# Designing an antibody Fv against a PDZ domain

The target is a PDZ domain of human Multiple PDZ domain protein.

Target sequence: TIELQKKPGKGLGLSIVGKRNDTGVFVSDIVKGGIADADGRLMQGDQILMVNGEDVRNATQEAVAALLKCSLGTVTLEVGRIK

Starting Fv, numbered sequentially along each chain: VH: QVQLVQSGAEVKKPGSSVKVSCKASGYNITYYVIHWVRQAPGQGLEWMGEIFHKKDDTDYNQRFKGRVTITADESTSTAYMELSSLRSEDTAVYYCARIESSEDGYHVIWGQGTLVTVSS VL: DIVMTQTPLSLSVTPGQPASISCRSSQSLVQKDGFTDQHWYLQKPGQSPQLLIYEASNRASGVPDRFSGSGSGTDFTLKISRVEAEDVGVYYCMQALVVPNTFGQGTKLEIK

Computed backbone of the complex, before any changes:
């Protein structure tokens, strides 16, 4: 579980990717100097499992991007990482 | 600036194969979904397939009847599209494209294109 | 396969005048999450395609606000409020809802 604090007018500095309904959504890029980069816990390739308690394992990348955009203040992420 | 750099133009004989590469400098391309699209001279765009190497997930346009193979090499950060049993109608510019989303929208980056000419 | 049908296939427009391109899909492009998986690309002469409009109505980064997209379900429209010389090229509608992704035939825009 990772908690990130969005600042007014700023995004998390995070890009995501997924294939259609059956693939999950993964971190593709972390913008240098952004909020996610400064926190340091997220990594390229992490699967996003939960956004603020909402299960996104089967969501589209568009739905996850919208959840991240609409979230204010604290954004709580649960991620999965394959070693 | 992030760019996708494709391999150079090729001239091939009918019946042979071609393998086009697509590489992103400074980024590991296997954490993205990479699409392949071709465009015959004077014609429109035709989607060939896509790969998400992180999930070992590849989809193909069945119009190519198994002649296309899309792969990626994590160690070199390069995606490949191989088209076999080439015919003259396979003469086209072949593009790779990277697609991703963020809070500020949908982002697409295209390679410069690779001309493949099939002639006897 | 989902068929994407564009009309017209060719436009000749006086600079400063509006242009409109229609795209119709053979099936609804709305996914289960409510997003519409229809997009518009422009290919300028000698260049790779570039994204103009994503998810039917959203302008891609860097795209001037004279471009707008609308529509849902099966009917989509790209509008250019005032055509400029730099807008010449071929416009493609595209769906990414199902495999294979498919493009319309393209609409060539020229300046009169």
């Amino acid at each position: 579980t990772i908690e990130l604090q969005k600042k007014p007018g700023k995004g998390l500095g995070l890009s995501i990717v997924g294939k259609r309904n059956d693939t999950g959504v993964f971190v593709s890029d972390i913008v240098k100097g952004g909020i996610a980069d400064a926190d340091g816990r997220l990594m390229q390739g992490d699967q996003i499992l939960m956004v603020n308690g909402e299960d996104v394992r089967n969501a589209t990348q568009e739905a996850v991007a919208a959840l991240l955009k609409c979230s204010l203040g604290t954004v709580t992420l649960e991620v999965g990482r394959i070693k | 600036q992030v760019q996708l750099v494709q391999s150079g133009a090729e001239v091939k004989k009918p019946g042979s194969s071609v393998k086009v590469s697509c590489k992103a400098s400074g980024y590991n391309i296997t954490y993205y979904v990479i699409h392949w699209v071709r465009q015959a001279p004077g014609q429109g765009l035709e989607w060939m397939g896509e790969i998400f190497h992180k999930k070992d997930d590849t989809d193909y346009n069945q119009r190519f009847k198994g002649r296309v193979t899309i792969t990626a090499d994590e160690s070199t950060s390069t995606a490949y599209m191989e088209l076999s049993s080439l015919r003259s109608e396979d003469t086209a510019v072949y593009y790779c494209a990277r697609i991703e989303s963020s809070e500020d929208g949908y982002h697409v980056i295209w390679g410069q294109g690779t001309l493949v000419t099939v002639s006897s | 396969d989902i068929v994407m049908t564009q009309t017209p296939l060719s436009l000749s427009v006086t600079p400063g005048q509006p242009a409109s391109i229609s795209c119709r899909s053979s099936q609804s492009l709305v996914q289960k999450d409510g997003f519409t998986d229809q997009h518009w690309y422009l290919q300028k002469p000698g260049q790779s395609p570039q994204l103009l409009i994503y998810e039917a109505s959203n302008r891609a980064s860097g795209v001037p606000d004279r471009f707008s997209g609308s529509g849902s379900g099966t009917d989509f429209t790209l509008k250019i409020s005032r055509v400029e010389a730099e807008d010449v090229g071929v416009y493609y509608c595209m769906q990414a809802l199902v495999v294979p992704n498919t493009f319309g035939q393209g609409t060539k825009l020229e300046i009169k």

Every structure and binding outcome described here comes from computational prediction rather than measurement.

## The heavy-chain loops

Problem: The first step is heavy-chain Tyr31Phe, in CDR-H1. Does the ring need its hydroxyl?

Solution: Affinity is expected to stay about the same. Phenylalanine lies against target Gln44 and Gly45 just as tyrosine does, suggesting that the hydroxyl adds little. The starting design stays.

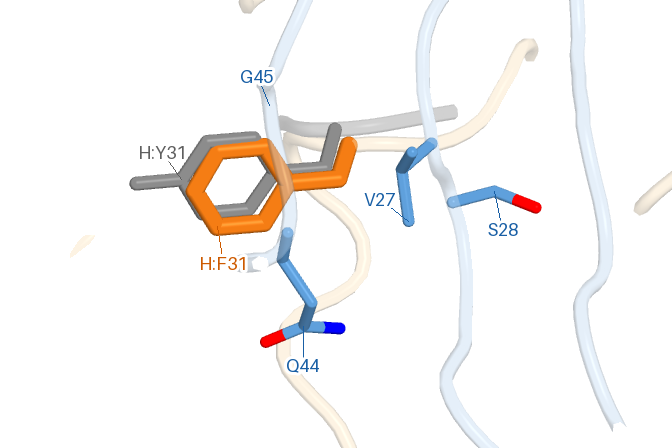
Heavy-chain Tyr31Phe, with the old side chain gray, the new one orange, and target Val27, Ser28, Gln44 and Gly45 blue. In every panel, a dashed line is a polar contact in that particular model; the text follows the consensus of the predictions, so the two can differ.

Problem: What does heavy-chain Lys54Leu do in CDR-H2?

Solution: This mutation is expected to enhance affinity, giving a new best design so far. Lysine only grazes target Gly45 and Ile82, whereas leucine settles against Phe26 and Gly45. A nonpolar side chain probably suits the target's aromatic ring better than a charged one.

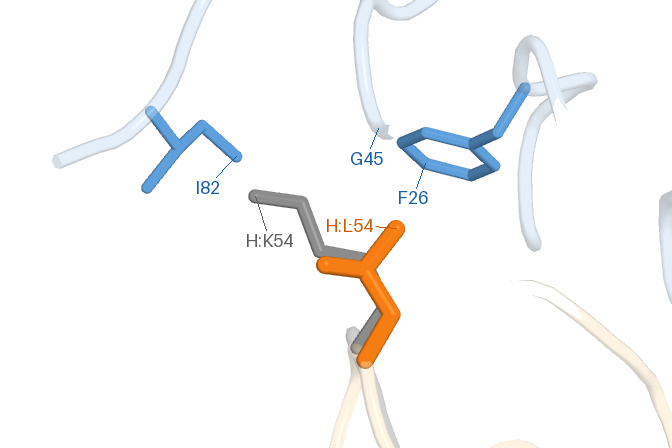
Heavy-chain Lys54Leu beside target Phe26, Gly45 and Ile82.

Problem: How does a longer polar side chain fare in CDR-H3, with heavy-chain Ser102Gln?

Solution: No real change in affinity is expected, so serine stays. It scarcely reaches target Leu14, Ser15 and Ala65, while glutamine rests against Ser15 and hydrogen-bonds to it. That gain may be offset nearby, where hydrogen bonds from heavy-chain Glu100 to target Ser28 and from heavy-chain Ser101 to target Gln61 disappear.

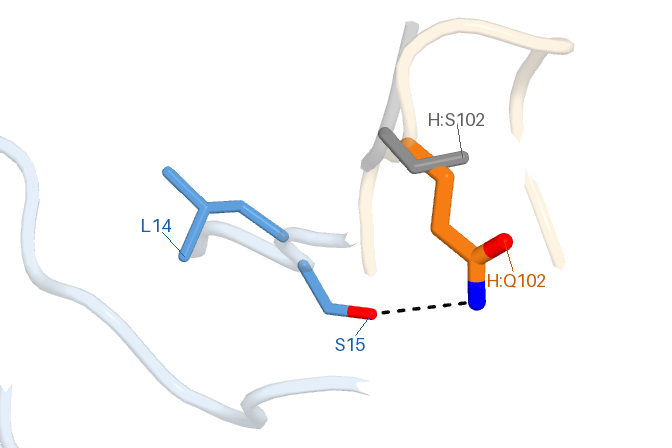
Heavy-chain Ser102Gln near target Leu14 and Ser15.

Problem: Heavy-chain Asp57Glu lengthens an acidic side chain in CDR-H2. Does length matter?

Solution: Expected affinity holds level, and aspartate is retained. Glutamate still touches target Lys19, but gives up the salt bridge and approaches the like-charged target Asp22. These contacts look less favorable and do not explain the even outcome.

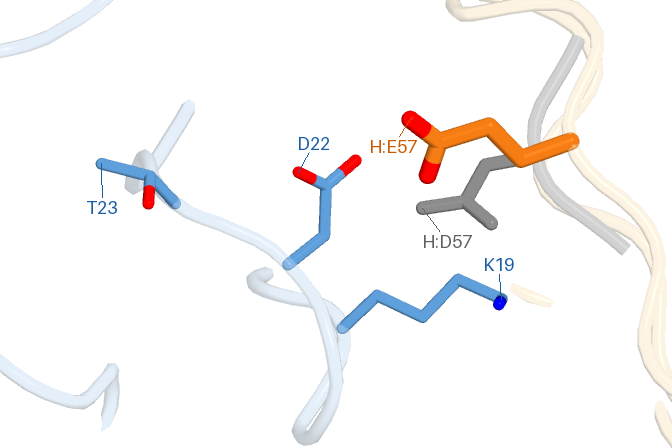
Heavy-chain Asp57Glu with target Lys19, Asp22 and Thr23.

Problem: What if another CDR-H2 acid becomes aromatic, through heavy-chain Glu50Phe?

Solution: The swap is expected to reduce affinity and is set aside. Glutamate forms salt bridges with target Lys19 and Arg20. Phenylalanine merely leans on Lys19, which also loses its bridge to heavy-chain Asp59. The likely cost is leaving this basic target loop short of countercharge.

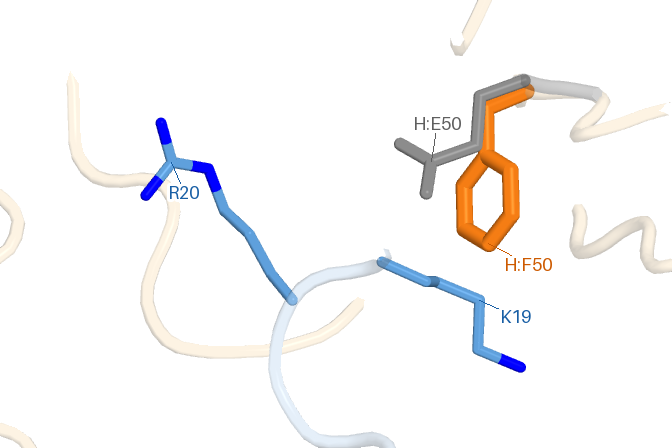
Heavy-chain Glu50Phe beside target Lys19 and Arg20.

## The light chain and the target helix

Problem: This step pairs light-chain Asp33Tyr in CDR-L1 with light-chain Glu55Asn in CDR-L2. What do they do together?

Solution: They are expected to enhance affinity slightly, and both are carried forward. Tyrosine gives up aspartate's hydrogen bond to target Thr60 but covers Ala59 as well as Thr60 and Ala63, at the start of the helix. Asparagine hardly meets target Glu62, where glutamate had placed a like charge. Broader packing or relieved repulsion could be responsible, and this step cannot separate them.

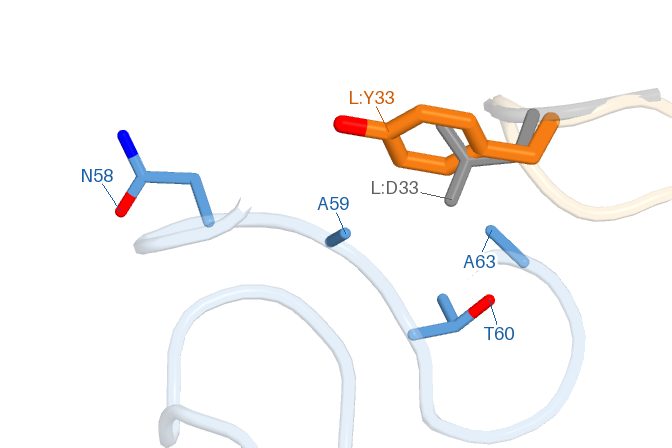
Light-chain Asp33Tyr with target Asn58, Ala59, Thr60 and Ala63.

## The heavy chain along the target's strands and loops

Problem: What does a ring do in CDR-H3, with heavy-chain Ser102His?

Solution: It is expected to reduce affinity, so serine remains. Histidine replaces serine's glancing contacts with packing and a hydrogen bond at target Ser15, while heavy-chain Ser101 loses its bond to target Gln61. Glutamine makes that trade too without a predicted penalty, so the contacts leave the difference unexplained.

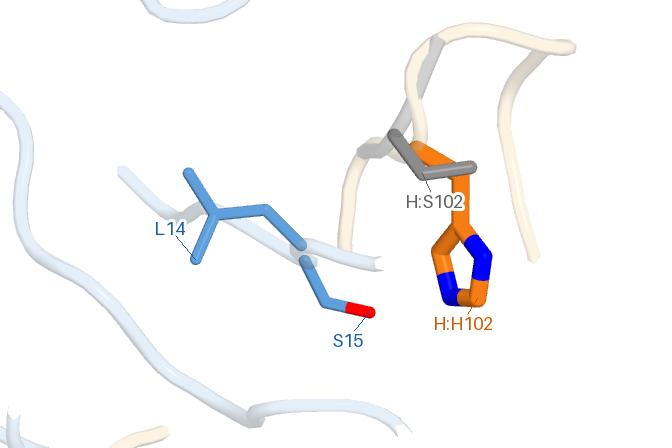
Heavy-chain Ser102His near target Leu14 and Ser15.

Problem: Suppose heavy-chain Tyr31Leu and Glu50Trp arrive together, in CDR-H1 and CDR-H2. What follows?

Solution: A large reduction in affinity is expected, and neither is kept. Leucine holds target Gln44 but lets go of Gly45. Tryptophan lies against target Lys19 and Arg20 without glutamate's salt bridges, and heavy-chain Tyr32 and Glu100 lose hydrogen bonds to target Ser28. Lost charge pairing plausibly contributes, as with Glu50Phe, but each mutation's share is unknown.

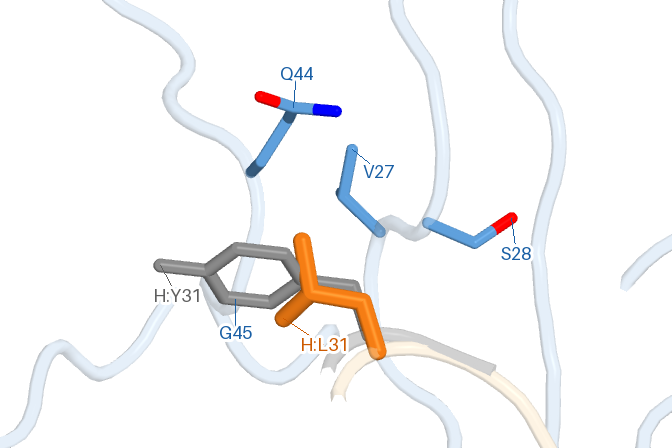
Heavy-chain Tyr31Leu with target Val27, Ser28, Gln44 and Gly45.

Problem: And a small polar residue in CDR-H1, with heavy-chain Tyr31Ser alone?

Solution: Serine is expected to reduce affinity, so tyrosine stays. Packing against target Gln44 and Gly45 gives way to contact with Ser28 and hydrogen bonds to its backbone and to Gln44. Heavy-chain Tyr32 shifts its own bond from that backbone to target Asp29. The new bonds may not repay the lost Gln44 packing and the surrounding rearrangement.

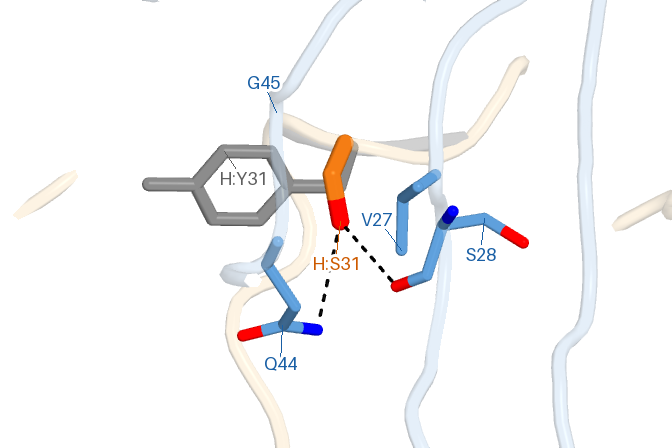
Heavy-chain Tyr31Ser beside target Val27, Ser28, Gln44 and Gly45.

Problem: Heavy-chain Glu103Thr puts a shorter, neutral residue in CDR-H3. How does the design respond?

Solution: Reduced affinity is expected, and glutamate is retained. Threonine keeps contact with target Gly11, Leu12 and Leu68 and adds hydrogen bonds to the backbone of Gly13 and Leu14. However, it loses the salt bridge to target Lys6 and the contact with Lys69. Glutamate's reach and charge seem to matter more between these lysines.

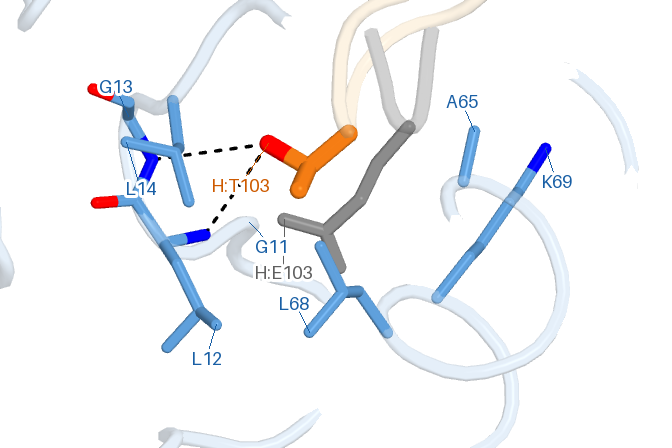
Heavy-chain Glu103Thr among target Gly11, Leu12, Gly13, Leu14, Ala65, Leu68 and Lys69.

Problem: What does one extra carbon do in CDR-H1, with heavy-chain Val33Ile?

Solution: A slight enhancement of affinity is expected, and isoleucine joins the best design so far. Both side chains sit against target Val17 and Lys19. With no new partner to explain the gain, one possibility is that isoleucine fills the same space more snugly.

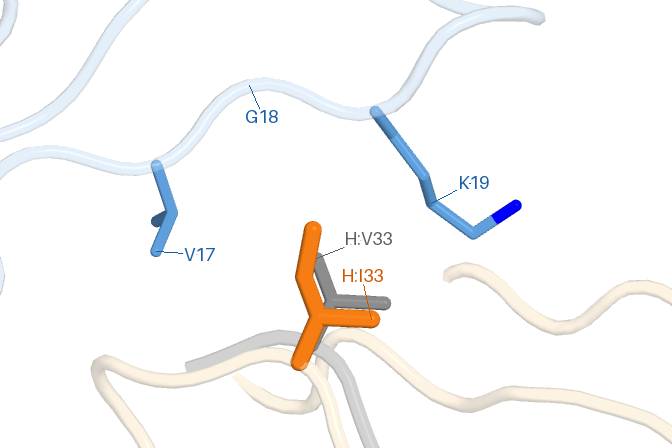
Heavy-chain Val33Ile near target Val17, Gly18 and Lys19.

## The light-chain loops and CDR-H1

Problem: Light-chain Asn101Asp turns an amide into an acid in CDR-L3. What is the effect?

Solution: The mutation is expected to enhance affinity slightly and is carried forward. A hydrogen bond to target Arg20 becomes a salt bridge. Since the side chains are nearly the same size, charge is the likely cause.

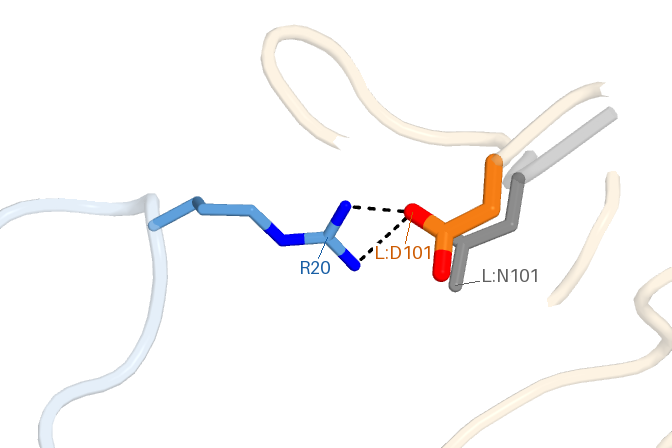
Light-chain Asn101Asp beside target Arg20.

Problem: What happens when light-chain Tyr33Asp returns CDR-L1 to its starting sequence?

Solution: The reversal is expected to reduce affinity, so tyrosine stays. Aspartate hydrogen-bonds to target Thr60 and still touches Ala63, but the packing against Ala59 and Thr60 is gone. Heavy-chain Glu100 also loses its hold on target Ser15 and Ser28. Because light-chain Asn55 remains, this step suggests that the tyrosine helps in its own right.

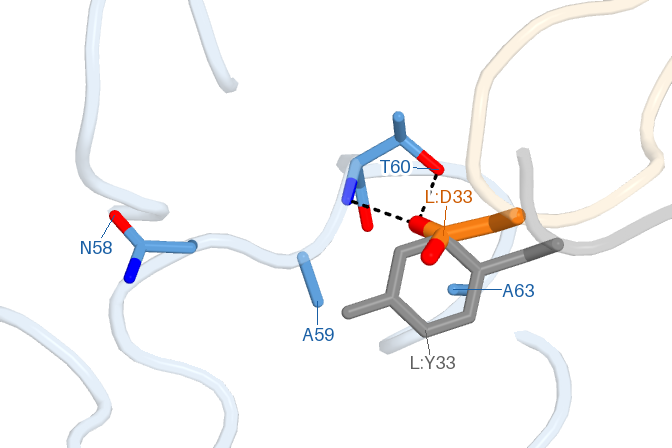
Light-chain Tyr33Asp with target Asn58, Ala59, Thr60 and Ala63.

Problem: How does an amide compare with a ring in CDR-H1, through heavy-chain Tyr31Asn?

Solution: Affinity is expected to be essentially unchanged, and tyrosine is kept. Asparagine preserves the packing that tyrosine now makes with target Ser28 and Gln44, though not Gly45, and heavy-chain Tyr32 loses its bond to the target's Ser28 backbone. Neither the ring nor the Gly45 contact appears essential. Lying against Gln44 may be what distinguishes asparagine from serine.

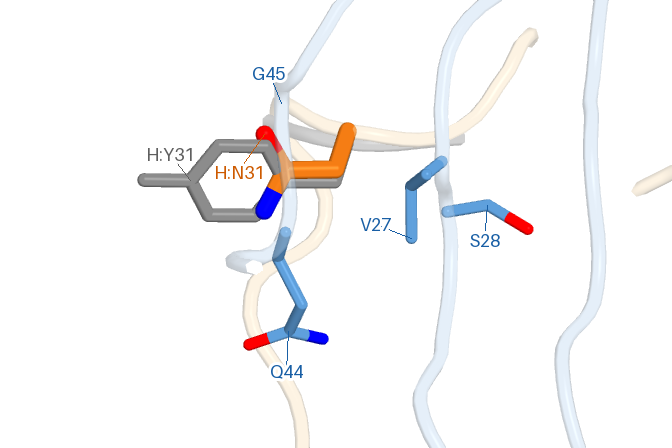
Heavy-chain Tyr31Asn near target Val27, Ser28, Gln44 and Gly45.

Problem: What comes of trimming a CDR-L3 side chain, with light-chain Val99Ala?

Solution: This step is expected to leave affinity much as it is, so valine remains. Either residue only brushes target Arg20, which suggests that this side chain contributes little.

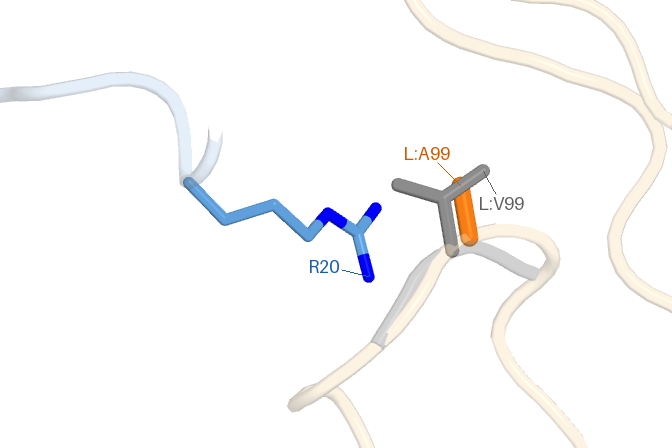
Light-chain Val99Ala beside target Arg20.

## The whole interface

The best design overall carries heavy-chain Val33Ile and Lys54Leu with light-chain Asp33Tyr, Glu55Asn and Asn101Asp. Together they are expected to enhance affinity greatly over the start, although the interface is predicted with only moderate confidence.

Final sequence: VH: QVQLVQSGAEVKKPGSSVKVSCKASGYNITYYIIHWVRQAPGQGLEWMGEIFHLKDDTDYNQRFKGRVTITADESTSTAYMELSSLRSEDTAVYYCARIESSEDGYHVIWGQGTLVTVSS VL: DIVMTQTPLSLSVTPGQPASISCRSSQSLVQKYGFTDQHWYLQKPGQSPQLLIYNASNRASGVPDRFSGSGSGTDFTLKISRVEAEDVGVYYCMQALVVPDTFGQGTKLEIK

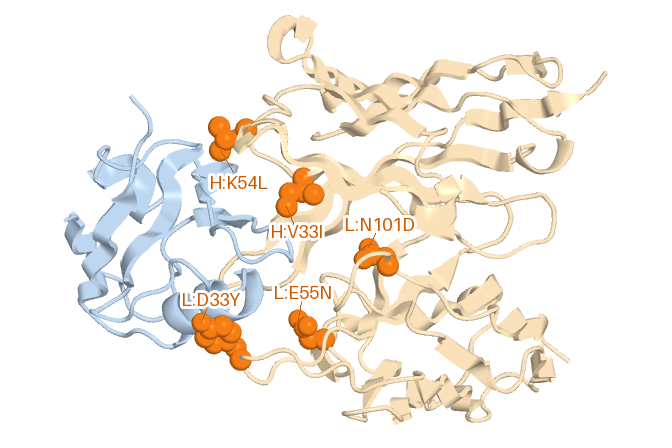
The final complex, with the target pale blue, the binder pale orange and side chains that differ from the start as orange spheres.

What does this target want from a binder? The predictions favor acids facing its basic residues: heavy-chain Glu50, Asp57 and Asp59 and light-chain Asp101 around target Lys19 and Arg20, and heavy-chain Glu103 at target Lys6. Hydrogen bonds supplement these, from heavy-chain Tyr32 and Glu100 to target Ser28, and from heavy-chain Ser101 to target Ile16 and Gln61.

They also favor nonpolar bulk on uncharged surfaces: heavy-chain Ile33 at target Val17, heavy-chain Phe52 and Leu54 at target Phe26, and the ring of light-chain Tyr33 at the start of the target helix. Heavy-chain position 31 accepts tyrosine, phenylalanine or asparagine, each lying against target Gln44.

In the heavy chain, the predictions argue against aromatic residues at position 50, serine at 31, histidine at 102 and threonine at 103. In the light chain, they disfavor aspartate at 33. Several of these add hydrogen bonds yet lower predicted affinity, so weigh each new bond against the packing and charge pairing it displaces.